User: The target is the FAD assembly factor SdhE from Pseudomonadota.

Target sequence: MRWRCRRGMRELDVLLERFARERLDTASTAERRAFERLLELPDPLLVEYLLRGGTPPDPELAQLITLILTPARRA

Starting minibinder: MSKKEIRYLLLLYHDLIVEYYAEKKGKSLKEYYKNREKYADKFLDFLFKNMKTEEEFYNYLKKNYKEIFSDRDIKEMAKAALAYKKMQ

A model of the two together, with the target as the first chain:
Amino acid sequence: MRWRCRRGMRELDVLLERFARERLDTASTAERRAFERLLELPDPLLVEYLLRGGTPPDPELAQLITLILTPARRA
Amino acid sequence: MSKKEIRYLLLLYHDLIVEYYAEKKGKSLKEYYKNREKYADKFLDFLFKNMKTEEEFYNYLKKNYKEIFSDRDIKEMAKAALAYKKMQ
């Protein structure tokens, strides 16, 4: 049960919760739709795209993944 | 999803299966990763030769891999397997 994939799920939760907290309220309609599509992806693709550097072929998802990986606060 | 992305998803699921049993048996994954697509293709060939419907894929995958995957994952694998088979 304690798999490498299991540990990846914890890290995914942190990234997704941060994005929801920091950016989602001001996100564009396109960004919100892309986020909903991202959440529907099977878990192995989520791990691949968010934790392992894979790039989805959909450019809107690719752009969203860049935003998720970039913290909003810089000051 | 495109045919390439569905195949990639199935490859990732197959990686998880191989990695799980390699860890349980204390076996190296070096040879597997050198031939990853070959082993994944053999797995898919077995599924497609012996099963035709999403329900058949689901039943086989659940019976054999329920200790690895949640029911949600089993359903996703079965859906992906059928989708890929139809694109062949």

All structures and changes in binding here are predictions, not measurements. What does the binder substitution Y20M do?

Expert: Y20 is in the binder's first helix, and its partners are unknown because the starting design cannot be placed reliably on SdhE. The candidate underperforms in silico. It has no dependable placement either, so contacts cannot explain the result.

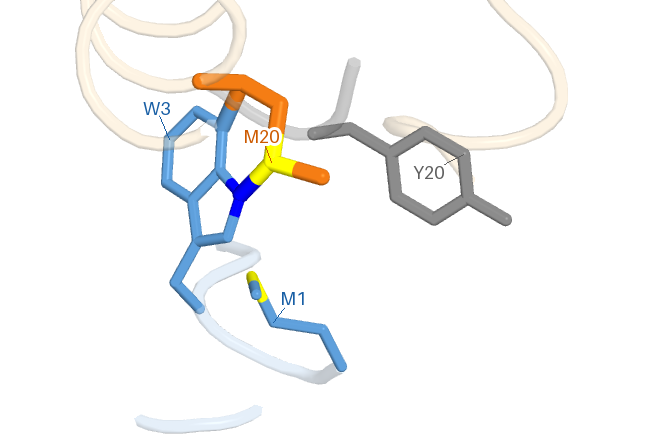
Y20M near target M1 and W3, with the old side chain in gray, the new one in orange and target residues in blue. The close-ups each come from a single predicted structure, whose polar contacts are dashed; the text counts only contacts that most of the models share.

User: What about E19T?

Expert: The neighboring binder residue, E19, likewise has no contacts that can be trusted. Threonine here is predicted to bind worse, and the binding mode remains uncertain. Its branched side chain generally suits helices less well than glutamate does, which may contribute.

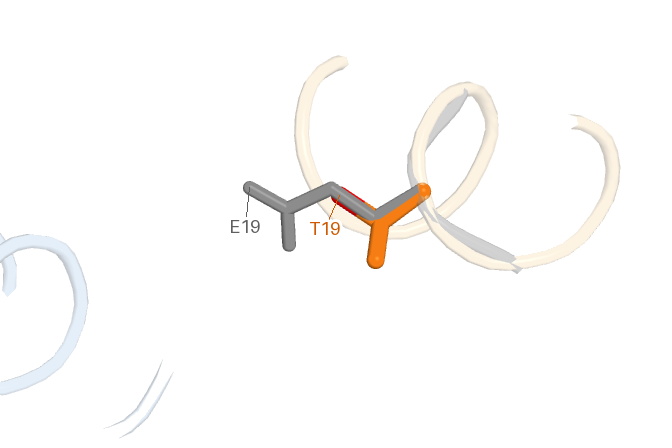
E19T, with the old binder overlaid on the new pose and no target residue near enough to draw.

User: And L16W?

Expert: L16 lies about a turn earlier in the same helix, again without assignable partners. This candidate comes out far ahead in the prediction and becomes the parent sequence. The binder now adopts a well-defined position, with W16 resting against target R7, D43, P44 and V47. The broad indole ring probably spans this mixed surface of charged and nonpolar residues, providing an anchor that leucine is too small to supply.

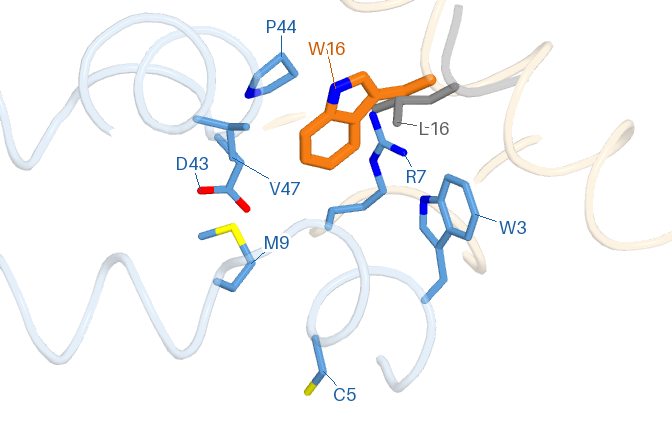
L16W among target residues including R7, D43, P44 and V47.

User: How does E5S+Y8R fare?

Expert: Both sit early in the first helix, where E5 touches target P57, and Y8 lies against target L45 while hydrogen bonding to E48. The pair is predicted to bind far worse. The complex loses its reliable arrangement, perhaps because this end of the helix gives up packing, though the two effects cannot be separated here.

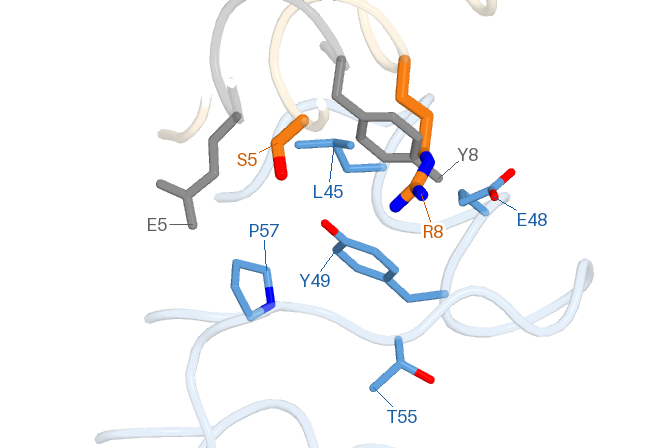
E5S+Y8R with target L45, E48, Y49, T55 and P57.

User: What happens with L12F?

Expert: L12, also in the first helix, nestles among target P44, L45 and E48. Phenylalanine underperforms by a wide margin in silico, leaving no trustworthy binding mode. The space probably fits leucine closely and cannot take a larger, rigid ring.

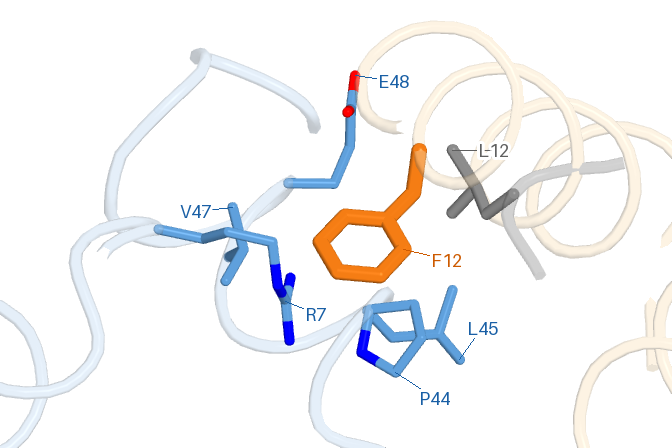
L12F beside target residues including P44, L45 and E48.

User: What does Y8E+W16L do?

Expert: Binder Y8 meets target L45 and E48, while binder W16 covers target R7, D43, P44 and V47. The candidate falls far behind in the prediction and no longer docks convincingly. Undoing the earlier tryptophan gain could be enough to explain that, and a glutamate near target E48 may add charge repulsion.

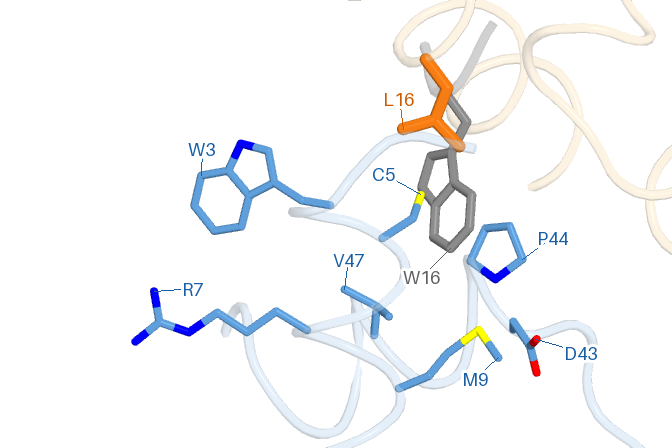
W16L with target residues including R7, D43, P44 and V47.

User: How about E76M+K86E?

Expert: These are in the binder's fourth helix. E76 touches target P42, whereas K86 has no persistent partner on SdhE. The candidate outperforms the parent sequence in silico, so both substitutions are carried forward. M76 still meets target P42, and E86 makes no lasting contact. Methionine plausibly suits the nonpolar proline ring better than a charged glutamate does, but neither substitution appears alone, so the credit stays with the pair.

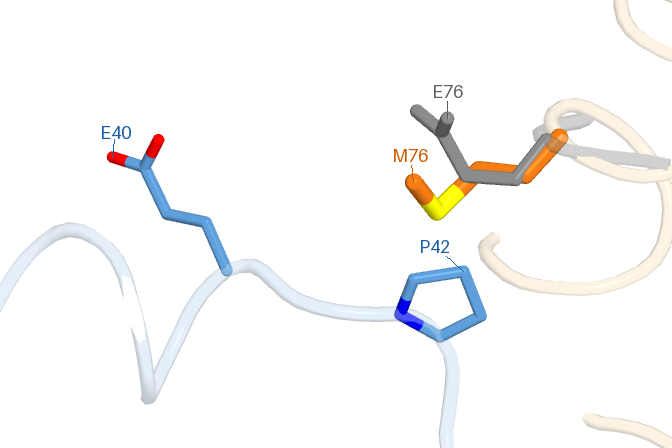
E76M next to target E40 and P42.

User: What about D73K?

Expert: D73, in the fourth helix, contacts target P42 and D43 and hydrogen bonds to the D43 backbone, although this brings two negative side chains close together. Lysine is predicted to bind much worse, and the binder's placement becomes uncertain. An opposite charge looks attractive, but lysine is long and its side chain cannot accept a hydrogen bond, so it probably sacrifices the close fit to the backbone.

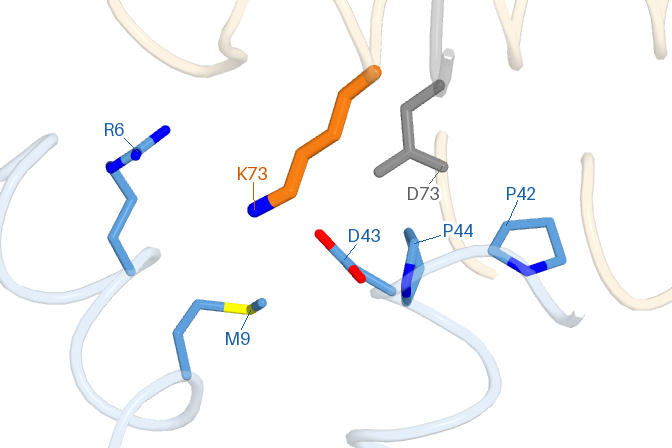
D73K near target residues including P42, D43 and P44.

User: And I68F?

Expert: I68 belongs to the binder's third helix and has no consistent contact with the target. This candidate comes out far behind in the prediction. F68 reaches target W3, which also gains packing from binder W16 and a hydrogen bond from binder E23. These added contacts do not explain the loss, though the larger ring might disturb the binder's own packing.

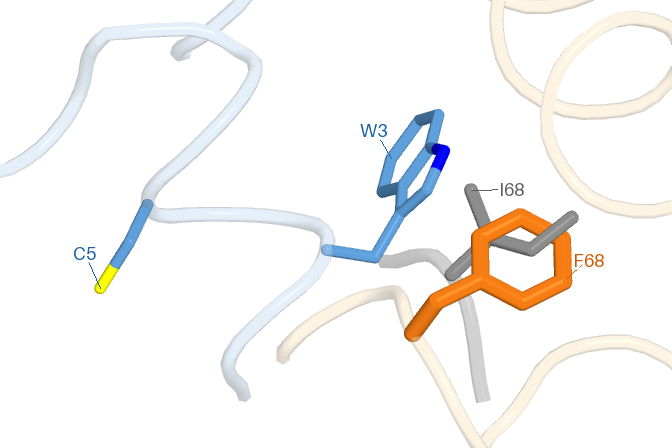
I68F with target W3 and C5.

User: How does L9M compare?

Expert: From the first helix, L9 presses against target P42 and L45. Methionine underperforms in silico. It keeps the same partners, and binder W16 and E23 again gain interactions with target W3, so the contacts offer no clear cause. Leucine's more compact, less flexible shape may simply fit better.

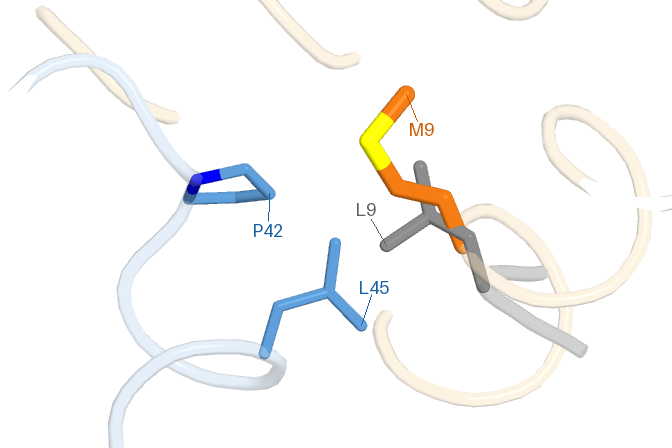
L9M beside target P42 and L45.

User: What does D73N do?

Expert: Binder D73 touches target P42 and bonds to the backbone of target D43, close to that residue's negative charge. Asparagine is predicted to bind better, and this candidate becomes the parent sequence. N73 gives up the P42 contact but keeps the backbone bond, rests against D43 and also hydrogen bonds to its side chain. The likely advantage is that an amide preserves aspartate's shape while replacing charge repulsion with a hydrogen bond donor.

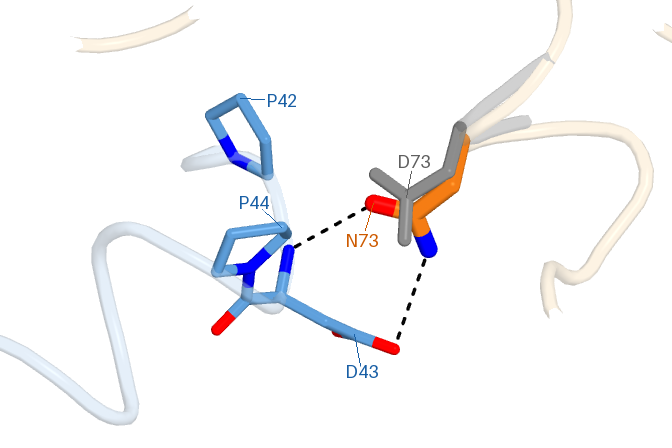
D73N with target P42, D43 and P44.

User: What happens with Y8K+I68V?

Expert: Binder Y8 lies against target L45 and bonds to E48, while binder I68 now just grazes target W3 and R4. The pair comes out behind in the prediction. K8 only brushes target E48, V68 only brushes target W3, and binder L12 loses contact with target L45. Weaker packing around L45 is a plausible cause, although either substitution could contribute.

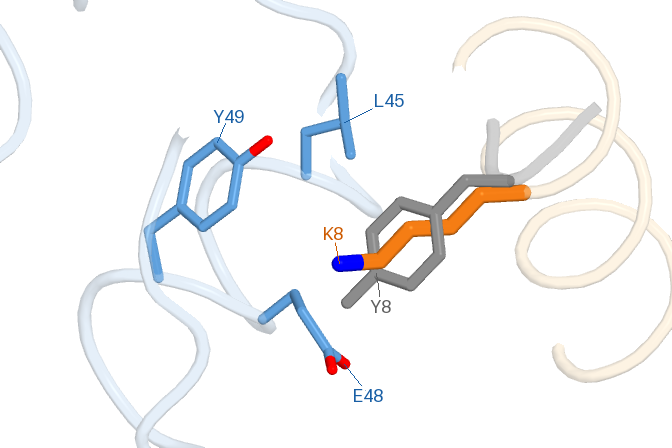
Y8K near target L45, E48 and Y49.

User: And M76H?

Expert: In the parent sequence, M76 lies across target L41 and P42. Histidine underperforms heavily in silico. It retains P42 but loses L41, while binder W16 picks up target R4. A flexible, nonpolar side chain seems to suit this target loop better than a polar one, consistent with the earlier candidate that replaced glutamate here.

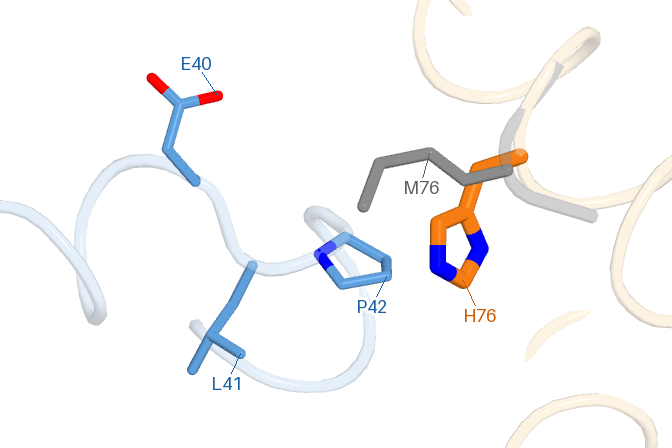
M76H beside target E40, L41 and P42.

User: How does W16Y fare?

Expert: Binder W16 spans target R7, D43, P44 and V47. With tyrosine, the design is predicted to bind far worse. Y16 holds only P44, and although binder L9 gains that proline too, binder L12 loses target L45 and binder Y13 loses target P42. Being aromatic is apparently insufficient, and tryptophan's full breadth may help seat the rest of the helix.

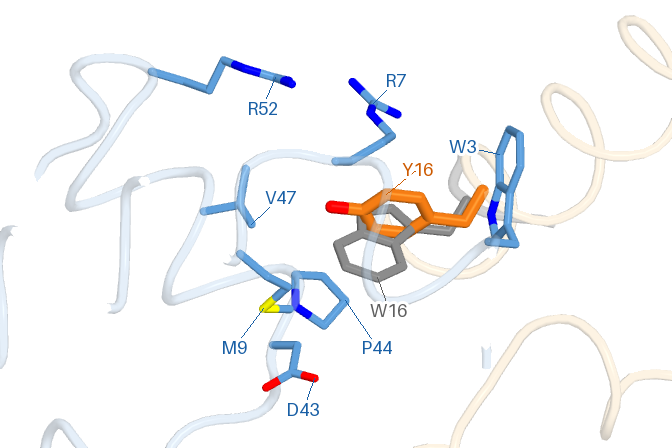
W16Y among target residues including R7, D43, P44 and V47.

User: What about E5Y?

Expert: Binder E5 rests on target P57. The candidate trails behind the parent sequence in the prediction. Y5 keeps P57, adds packing against target L45 and hydrogen bonds to target Y49, so the contacts leave this result unexplained.

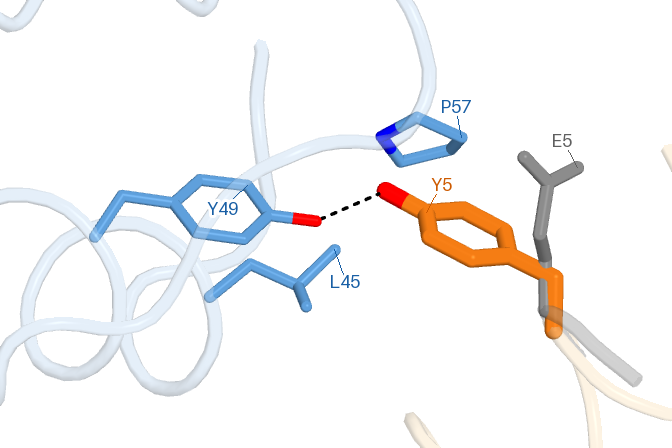
E5Y with target L45, Y49 and P57.

User: What does W16D do?

Expert: It replaces the binder ring that covers target R7, D43, P44 and V47. This candidate underperforms severely in silico. D16 instead contacts target R4 and forms a salt bridge with it. Binder L9 and S70 gain target P44 and R2, respectively, while binder L12 and Y13 lose target L45 and P42. The new charge pair presumably cannot make up for the broad surface that tryptophan buries.

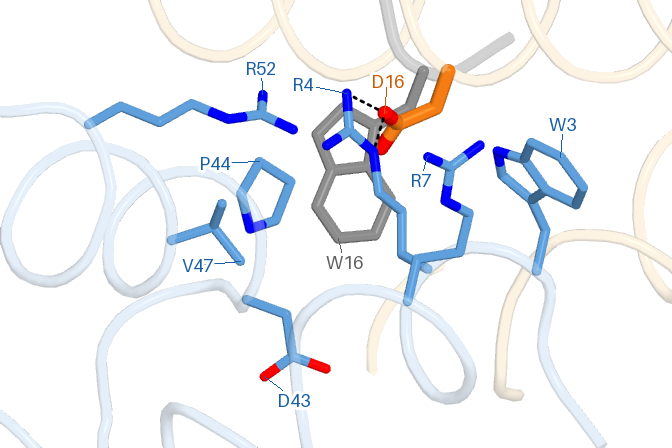
W16D near target residues including R4, R7, D43 and P44.

User: How about Y8R on its own?

Expert: Binder Y8 combines packing against target L45 with a hydrogen bond to target E48. Arginine is predicted to bind worse. It forms a salt bridge with E48, but neither it nor binder L12 now holds L45. As the lysine candidate also suggests, a complementary charge seems to be worth less here than tyrosine's ring.

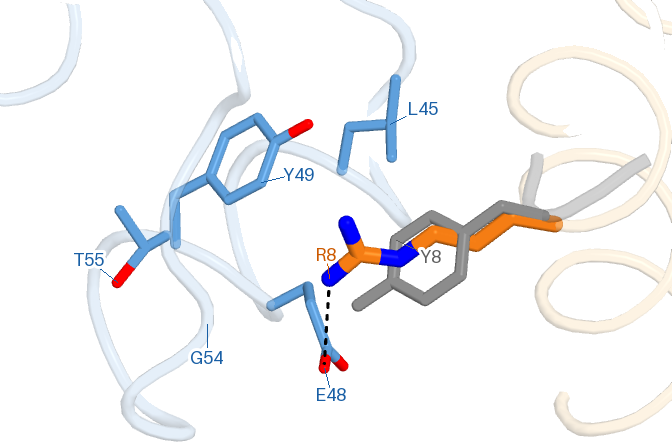
Y8R beside target residues including L45, E48 and Y49.

User: And W16M+E19F?

Expert: Binder W16 sits on target R7, D43, P44 and V47, and binder E19 touches target W3 and forms a salt bridge with R7. Together the substitutions come out far behind in the prediction. M16 meets target M9 and P44, while F19 merely skims target R52. Losing the indole packing and losing the salt bridge may both matter, but their shares are unknown.

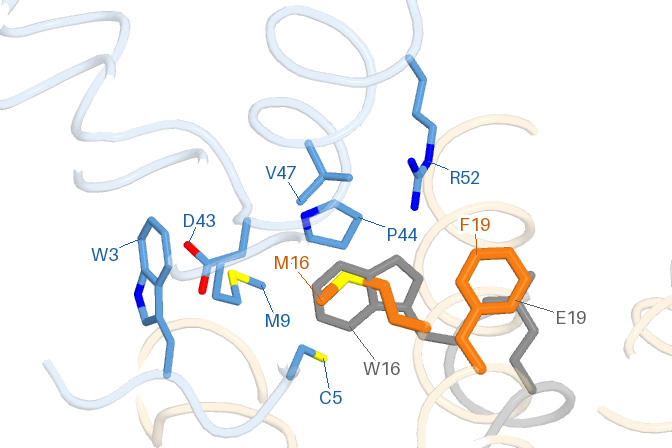
W16M+E19F with target residues including W3, M9, P44 and R52.

User: What happens with I68Q+N73I?

Expert: Binder I68 has only glancing contact with target W3 and R4, whereas binder N73 bonds to the backbone and side chain of target D43. The candidate is predicted to bind much worse. Q68 finds no regular partner, I73 hardly reaches D43, and the binder shifts. Its L9 gains target P44, but its Y13 loses target P42 and its R72 loses hydrogen bonds to the backbone of target E40 and L41. Isoleucine's inability to form side-chain hydrogen bonds is a likely factor, though I68Q may contribute too.

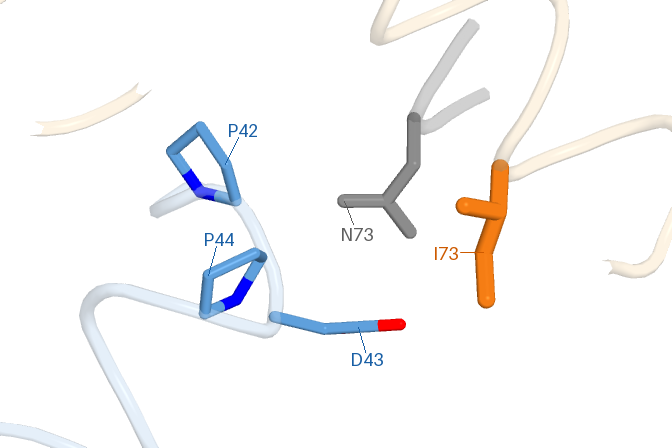
N73I next to target P42, D43 and P44.

User: Which design is best overall?

Expert: It is the one carrying L16W+D73N+E76M+K86E, which is predicted to bind far better than the starting design and has a confidently modelled interface.

Its sequence: MSKKEIRYLLLLYHDWIVEYYAEKKGKSLKEYYKNREKYADKFLDFLFKNMKTEEEFYNYLKKNYKEIFSDRNIKMMAKAALAYKEMQ

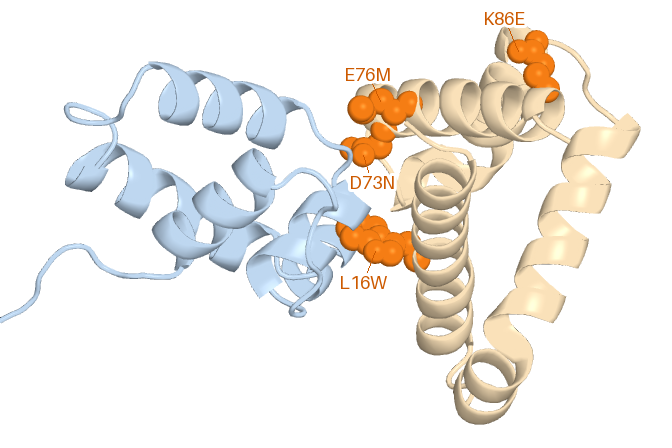
The whole final complex, with the target in pale blue, the binder in pale orange and side chains that differ from the start as orange spheres.

User: What does this target want from a binder?

Expert: The predictions favor close packing over target P42 to E48, supplied by the binder's first and fourth helices. Tryptophan at binder position 16 appears to be the anchor. Leucines at 9 and 12, together with Y13, cover target P42, P44 and L45, and tyrosine at 8 offers both a ring for target L45 and a hydroxyl for target E48. Along the same helix, binder E5 meets target P57, binder Y20 meets target W3, and binder E19 and E23 pair with target R7 and R6, respectively.

In the fourth helix, the predictions favor a short, neutral amide at 73 to hydrogen bond with target D43, and a flexible, nonpolar methionine at 76 against target L41 and P42. Binder R72 holds the nearby target backbone, although its role, like those of Y13 and E23, rests on modelled contacts alone.

They disfavor smaller side chains at binder position 16, phenylalanine at 12 or 68, methionine at 9, tyrosine at 5, histidine at 76 and loss of the backbone hydrogen bond at 73. They also argue against trading aromatic packing at 8 or 16 for a salt bridge, and against assuming that extra contacts alone improve predicted binding.